Designing a minibinder against a DsrE family protein

A tryptophan stands out at the binding site of this DsrE family protein from Pseudomonadota, its broad ring carried on a loop just beyond a helical arginine. The site also includes the target's largely hydrophobic C-terminal strand and several charged loop residues.

Target sequence: MQLGIVVVDDRCAPHAIGLLKAAQARDWTSRCFLTDRGVFLLKDPEFRGLLDEGKTHFSICELSIERYADDGVSVHELEDKIVVGGQYQNAELVHNSDQVLVF

Starting binder, 94 residues: MSIEEIFDRALEAGRKVKEEEKDVILLFVWILPDGSVIVQYLDKNGNVEIFYKGERIASIKIDLSESLEEINQKFFEIGKRYMEKVLEYLKALQ

The predicted pose of the binder on its target:
Amino acid sequence: MQLGIVVVDDRCAPHAIGLLKAAQARDWTSRCFLTDRGVFLLKDPEFRGLLDEGKTHFSICELSIERYADDGVSVHELEDKIVVGGQYQNAELVHNSDQVLVF
Amino acid sequence: MSIEEIFDRALEAGRKVKEEEKDVILLFVWILPDGSVIVQYLDKNGNVEIFYKGERIASIKIDLSESLEEINQKFFEIGKRYMEKVLEYLKALQ
């Protein structure tokens, strides 16, 4: 199964992280796109661990990074682990996913 | 509710839409902080249908002649609008 995950709100961060782990345990291919307040997951140590494992394709909205840069959101030193993009990356996630879950 | 229960319920909601509704073009299942779900799909006629706890909360027509990226953008923005409305409703109950 190919699972698409879009994180738009940091209020659901534990749910999103838990679901990503569950998908990996089931050997599902997963794609995750961070946008809006979901970009704050970059600051979560547990989420950072998932980036380092390289099992999920991660992308992040450039405009949202810029919007929250003053709040400490940055892809500095993460450029090889997460693709910076926008609506094209979101559209690719939707196109390539069997189901899309949004947090 | 456990993460596995939330996960299984959300996947089941999405599976039901695919089984019961023909001609679904896009399908998002939104998972809210309390573990409840919003089901949102786009049919071939351009109708965005949004359900919360089994009840329709919106039906919005969009233009399918636009690019796939523009359709995806509109679909996403509509869902986000209704997710925020449900979140405001849930907050008011606390």

Nothing here is measured: all structures and binding effects are computed predictions.

At the start, the binder's first helix rests F7 and L11 against that tryptophan, target W28. Its first strand pairs with the backbone of target V100 and V102, and its second helix forms salt bridges to target D36 and R11. Below, residues belong to the binder unless marked as the target's.

Trial 1, I6->V/K18->A/E69->S, is predicted to bind far worse than the start. In the first helix, position 6 still only grazes target H15, while alanine cannot supply the hydrogen bond that K18 donates to the backbone of target D98. In the second helix, serine gives up E69's packing against target Y88, and elsewhere L11 loses its packing on target Q99. Shortening the long polar side chains probably costs useful reach.

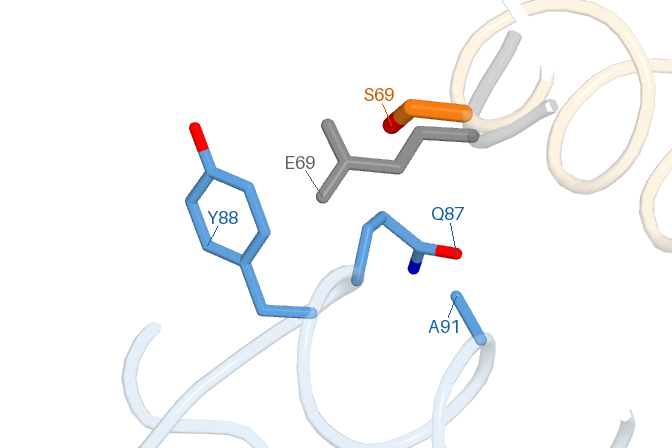
E69->S near target Q87, Y88 and A91, with the old side chain gray, the new one orange and target residues blue. Here and below, any dashes link polar atoms that lie close in one sampled model; a bond that most other predictions lack is treated as absent in the text.

Trial 2 makes N72->F/L87->E in the second helix and is predicted to bind worse. Phenylalanine extends position 72 from target A91 to target N90 and V94 as well. E87 forms a salt bridge with target R11 but sits near the like charge of target D9, and E84 loses both of those interactions. The bridge has merely moved, and P33 also loses its backbone hydrogen bond to target H15. The start remains the running best.

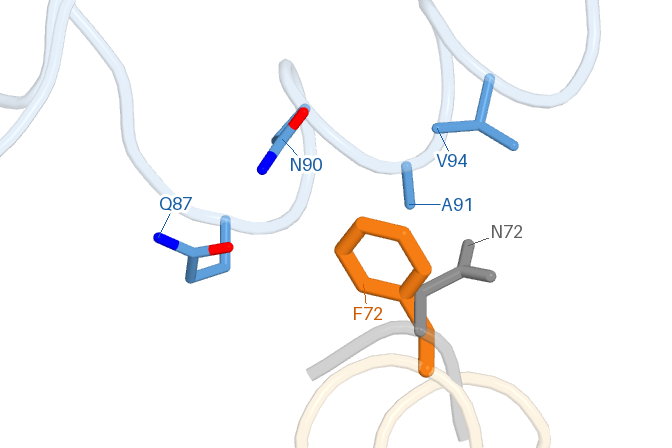
N72->F with target Q87, N90, A91 and V94.

With F7->L/N72->F, trial 3 is predicted to bind better. The smaller leucine in the first helix covers less of the target but keeps target L19 and W28. F72 again spreads over target N90, A91 and V94, while I6 and A10 gain packing on target H15 and L101, respectively. The added hydrophobic coverage plausibly helps, though neither mutation is tested alone. Both are carried forward.

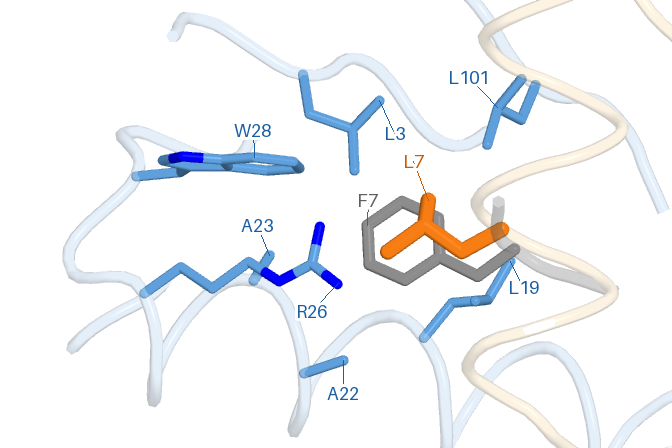
F7->L among target L19, A22, R26 and W28.

Trial 4, V37->L/L68->E, is predicted to bind better. Neither position 37 in the second strand nor 68 in the second helix holds a lasting contact with the target, before or after, so the contacts do not explain the gain. This becomes the running best.

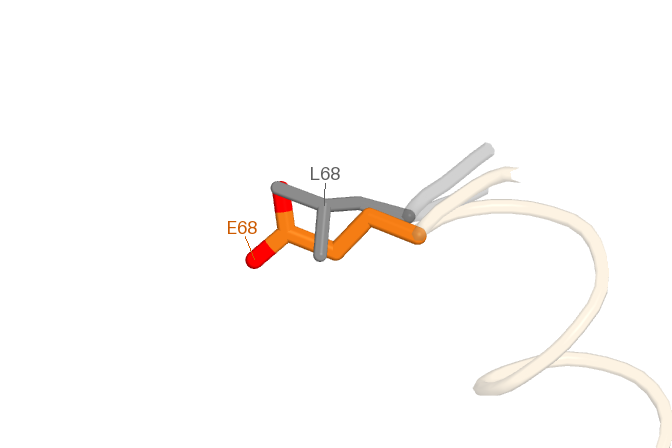
L68->E, with no target residue near enough to draw.

For trial 5, E4->D/K16->R, predicted binding is about the same, and neither mutation is kept. Both lie in the first helix. The shorter acid still reaches target R26, and position 16 stays out of steady contact.

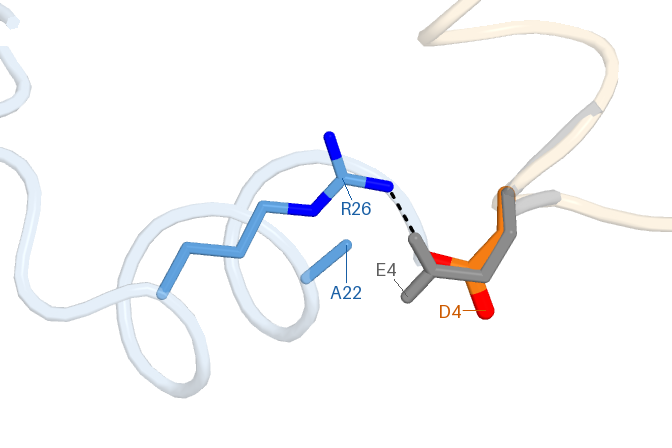
E4->D beside target A22 and R26.

Y52->F/K91->A, in trial 6, leaves predicted binding essentially unchanged. These positions, in the third strand and second helix, do not engage the target in either form, and the running best stands.

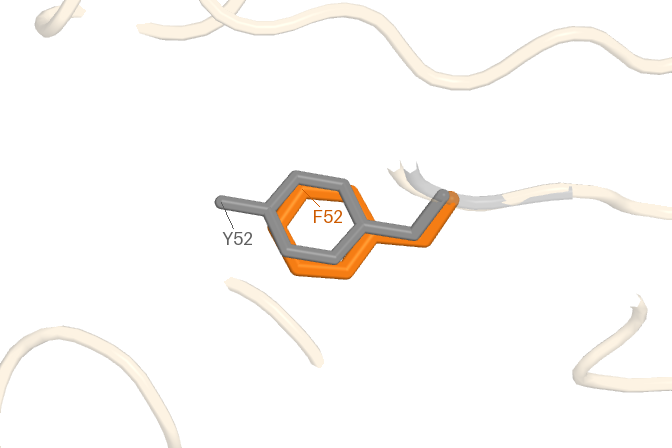
Y52->F, with no target residue close enough to show.

Trial 7 combines E4->D/L32->I and is predicted to bind about as well as the running best. Aspartate preserves the salt bridge to target R26, and isoleucine in the first strand brushes target C12 and H15 just as leucine does. Neither is adopted.

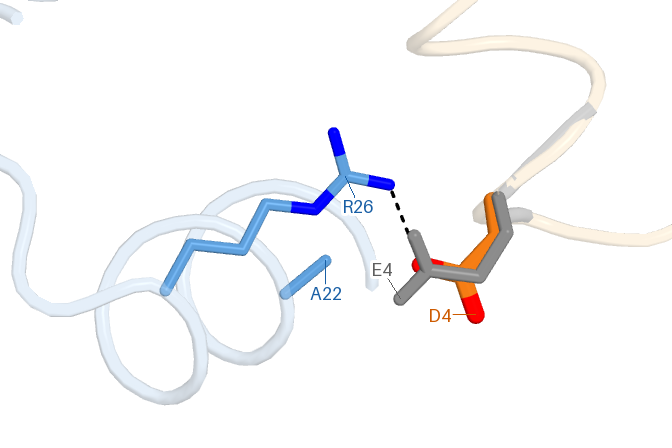
E4->D with target A22 and R26.

In trial 8, L7->M/L32->F/L87->F is predicted to bind better. Methionine keeps the contacts that leucine now has with target L19, R26 and W28 and adds target A22, as suits a longer, flexible chain. F32 only skims target C12. F87 lies against target D9 as well as R11, covering this mixed-charge loop without bringing a charge of its own. W30 and M83 also gain target V8 and L11 gains target L101, although I6 loosens from target H15. Broader packing is the likely reason, with no single mutation isolated. All three enter the running best.

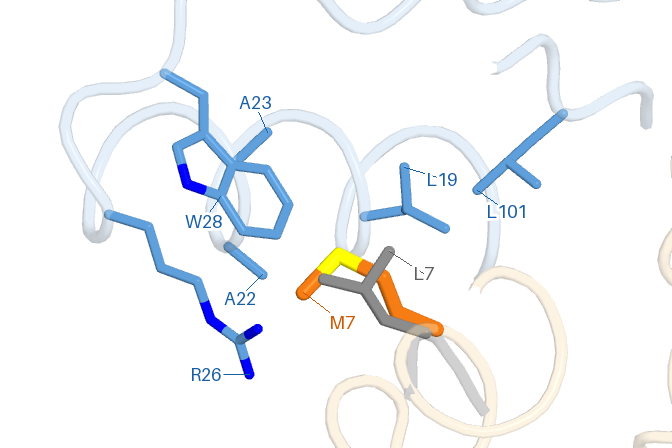
L7->M among target L19, A22, R26 and W28.

Trial 9, F28->I/M83->F, is predicted to bind worse. In the first strand, isoleucine keeps target V100 and V102 but lacks the ring's reach to target V94. In the second helix, F83 adds target F103, yet F76 loses target T35 and Q87, and K80 loses target V8. The new bulk may unsettle its neighbors.

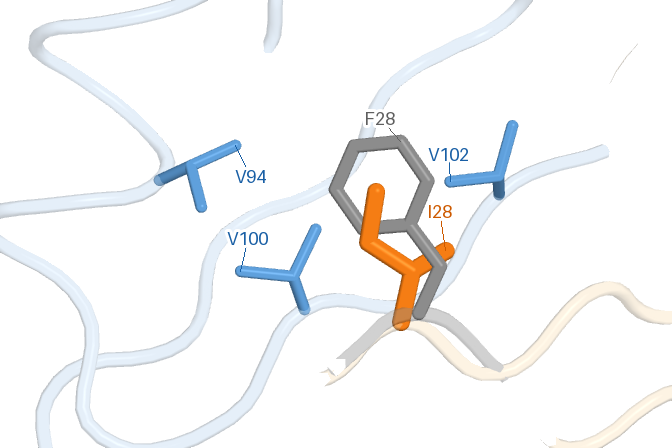
F28->I with target V94, V100 and V102.

The design with W30->Y/F32->L/F87->E, trial 10, is predicted to bind worse. Tyrosine in the first strand retains target V102 but loses target V8, which the larger tryptophan spans. Position 32 remains marginal. E87 trades ring packing for a salt bridge to target R11, while E84 loses its own and P33 loses its hydrogen bond. As in trial 2, the new acid appears to compete with an existing one.

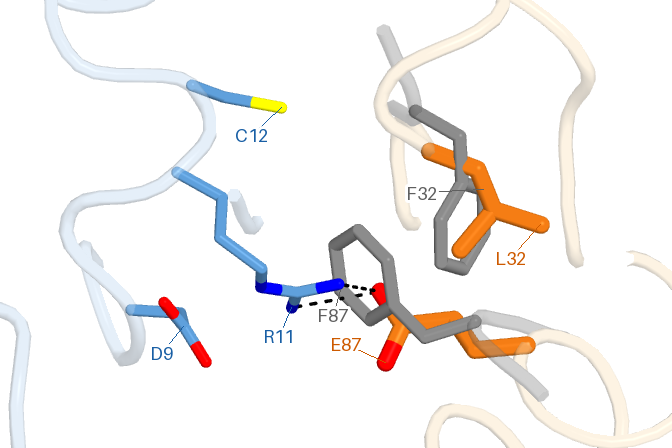
F87->E and F32->L near target D9, R11 and C12.

Trial 11 introduces L11->Y/F87->W and is predicted to bind worse. Tyrosine still touches target M1 and Q99, but loses leucine's packing on target W28 and L101 and the backbone hydrogen bond to target Q99. Tryptophan keeps target R11 while shifting from target D9 to C12. Larger side chains need not cover more, and these probably fit less closely.

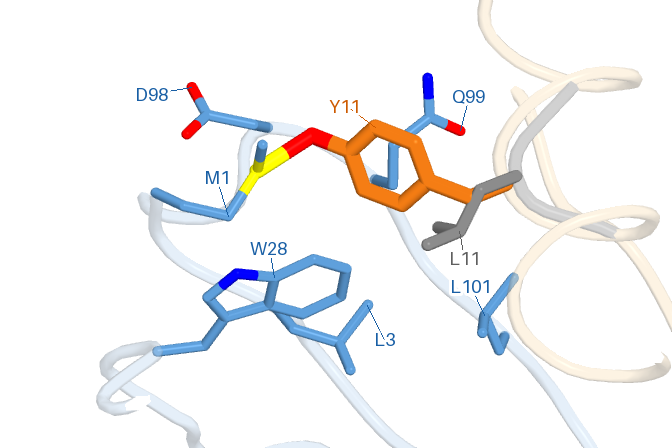
L11->Y among target M1, W28, Q99 and L101.

Worse binding is predicted for trial 12, F76->Q/E84->D/F87->I, all in the second helix. F76 nestles against target V6, V8, T35 and Q87, whereas glutamine offers only a hydrogen bond to target N90, probably a poor exchange beside a pair of valines. The shorter D84 no longer bridges to target R11, and I87 keeps target R11 but loses target D9.

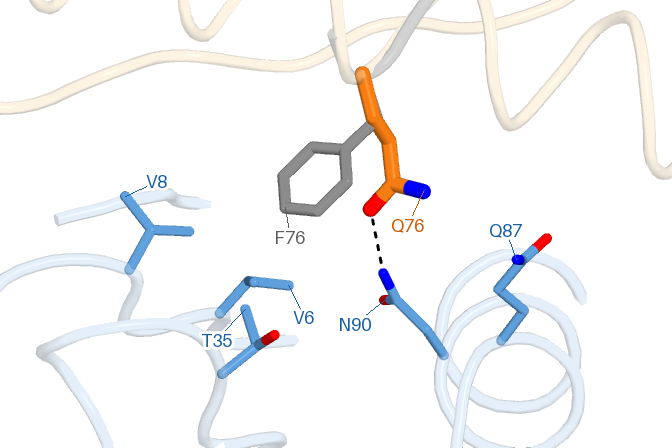
F76->Q with target V6, V8, T35, Q87 and N90.

Trial 13, I6->L/V29->I, makes little difference to predicted binding. L6 settles against target H15, while P33 loses its hydrogen bond to that residue. In the first strand, isoleucine is beta-branched like valine and preserves both the backbone pairing and the packing on target L101. The running best is still that of trial 8.

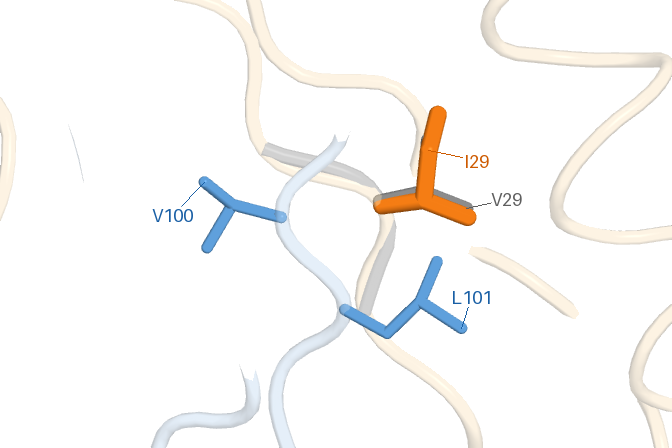
V29->I beside target V100 and L101.

With D8->P/E84->N, trial 14 is predicted to bind about equally well and is not kept. The first helix loses a salt bridge to target R26 and the second loses one to target R11. However, the repulsion from target D9 also goes, and I3 and I6 gain packing on target F103 and H15, respectively. Either these changes offset one another or the bridges contribute little.

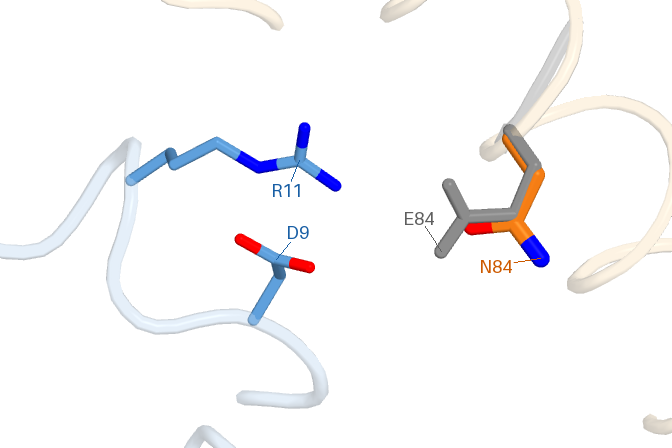
E84->N near target D9 and R11.

Trial 15, A10->L/L11->E/F28->M, is predicted to bind far worse. No reliable bound arrangement emerges, so the new contacts are unknown. In the running best, A10 and L11 of the first helix meet target L101, and F28 covers target V94, V100 and V102. Crowding at 10, a charge in the nonpolar setting of 11 and loss of the ring at 28 could each contribute.

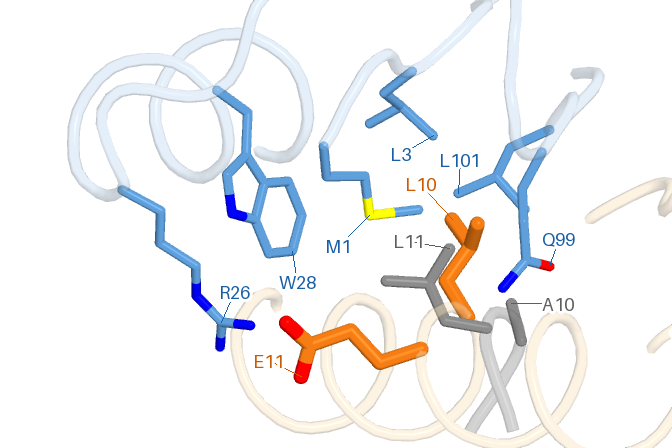
L11->E and A10->L, laid onto the earlier design's pose, near target M1, W28, Q99 and L101.

V29->E/I31->V/F87->V, in trial 16, is predicted to bind much worse. E29 keeps the strand pairing and adds a hydrogen bond to target Q99, but places a charged side chain against target L101. Further along the strand, V31 loses that leucine, as does L11 in the first helix. V87 scarcely reaches target R11, and K80 and M83 leave target V8. Thinner hydrophobic packing probably outweighs the extra bond.

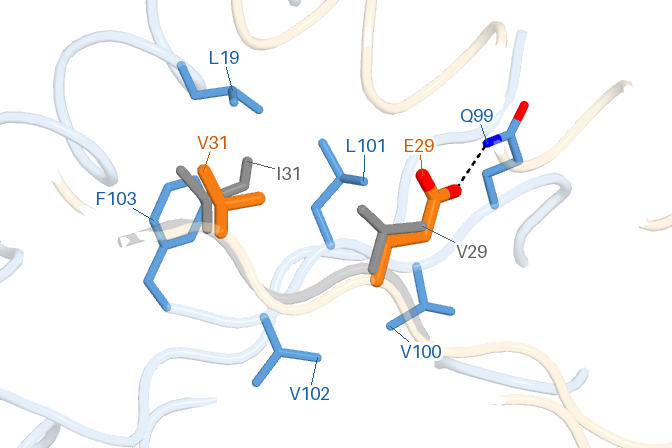
I31->V and V29->E with target L19 and Q99 through F103.

Trial 17 makes E21->K/F87->E and is predicted to bind worse. Loop position 21 has no stable target contact in either form, which points toward position 87 without proving it responsible. Glutamate both touches and forms a salt bridge with target R11, but the packing on target D9 is gone, and W30, K80 and M83 lose target V8. Every variant with E87 fares worse, suggesting that charge pairing is a poor substitute for a nonpolar side chain here.

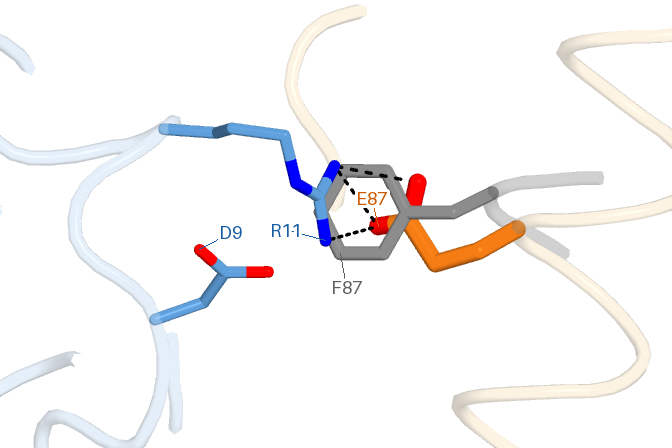
F87->E beside target D9 and R11.

For trial 18, G14->T/F28->V, the prediction is worse binding. Threonine in the first helix gains packing and a hydrogen bond with target Q99, but L11 loses its backbone bond to that residue, and both A10 and L11 come away from target L101. The added side chain may prop the helix off the surface. V28, like I28 earlier, falls short of target V94.

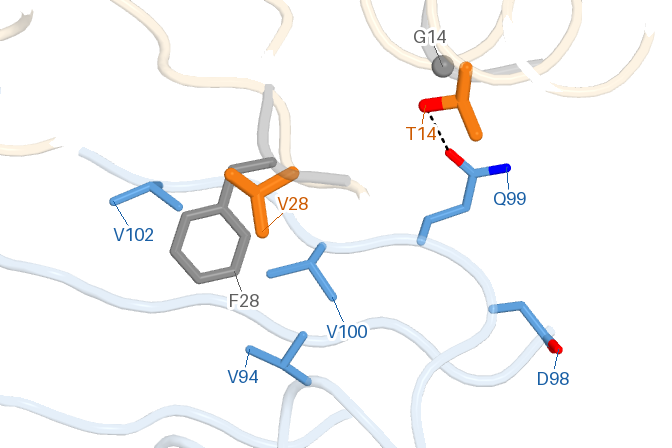
F28->V and G14->T with target V94, Q99, V100 and V102.

Trial 19, D8->E/K18->H/K80->D, is predicted to bind worse. E8 preserves the salt bridge to target R26, but histidine loses K18's hydrogen bond to target D98. In the second helix, K80 lies along target V8 and pairs with target D36, whereas aspartate does neither and sets one acid beside another. Both lysine replacements are plausible causes.

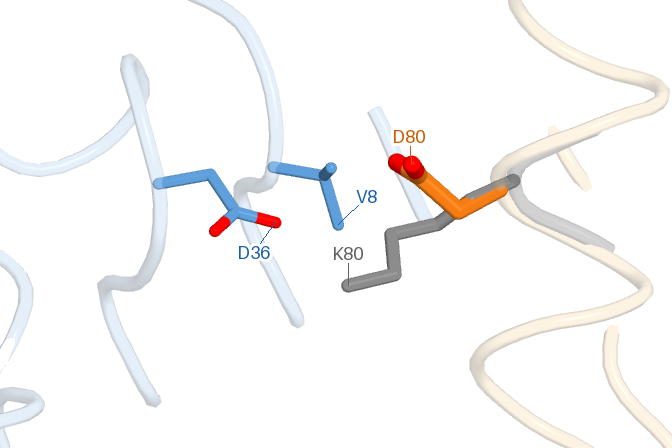
K80->D near target V8 and D36.

The overall best is the design from trial 8, carrying F7->M/L32->F/V37->L/L68->E/N72->F/L87->F relative to the start. It is predicted to bind far better than the start, with a confidently modelled interface.

Final binder: MSIEEIMDRALEAGRKVKEEEKDVILLFVWIFPDGSLIVQYLDKNGNVEIFYKGERIASIKIDLSESEEEIFQKFFEIGKRYMEKVFEYLKALQ

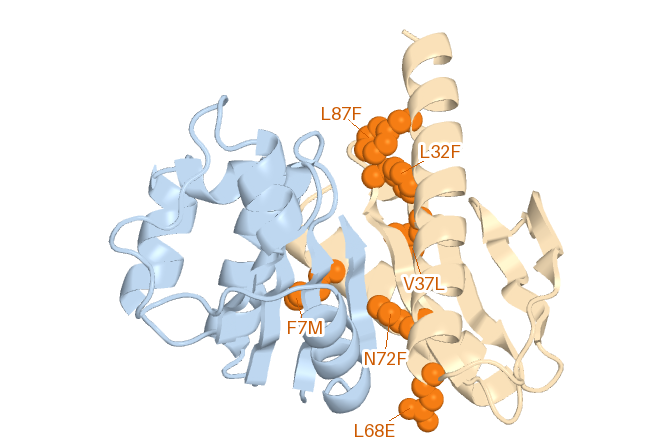
The whole final complex, with the target pale blue, the binder pale orange and side chains that differ from the start as orange spheres.

The predictions favor a binder that pairs a strand with the target's C-terminal strand and surrounds that pairing with hydrophobic packing. Because mutations come in groups, each positional preference is an inference. V29 and I31 supply the backbone pairing and cover target L101, with isoleucine tolerated at 29, while the rings of F28 and W30 reach target V94 and V8, respectively. Around target W28, the favored side chains are aliphatic, methionine at 7 and leucine at 11, with small residues at 10 and 14.

On the second helix, the predictions favor phenylalanine at 72 against target A91 and V94, at 76 against target V6 and V8, and at 87 across target D9 and R11. Lysines suit 18 and 80, reaching the backbone of target D98 and the acid of target D36, whereas the salt bridges from 8 and 84 appear dispensable. The changes to avoid are acids at 11, 29, 80 or 87, smaller or polar replacements for the interface rings, and extra bulk that gains a contact by displacing its neighbors.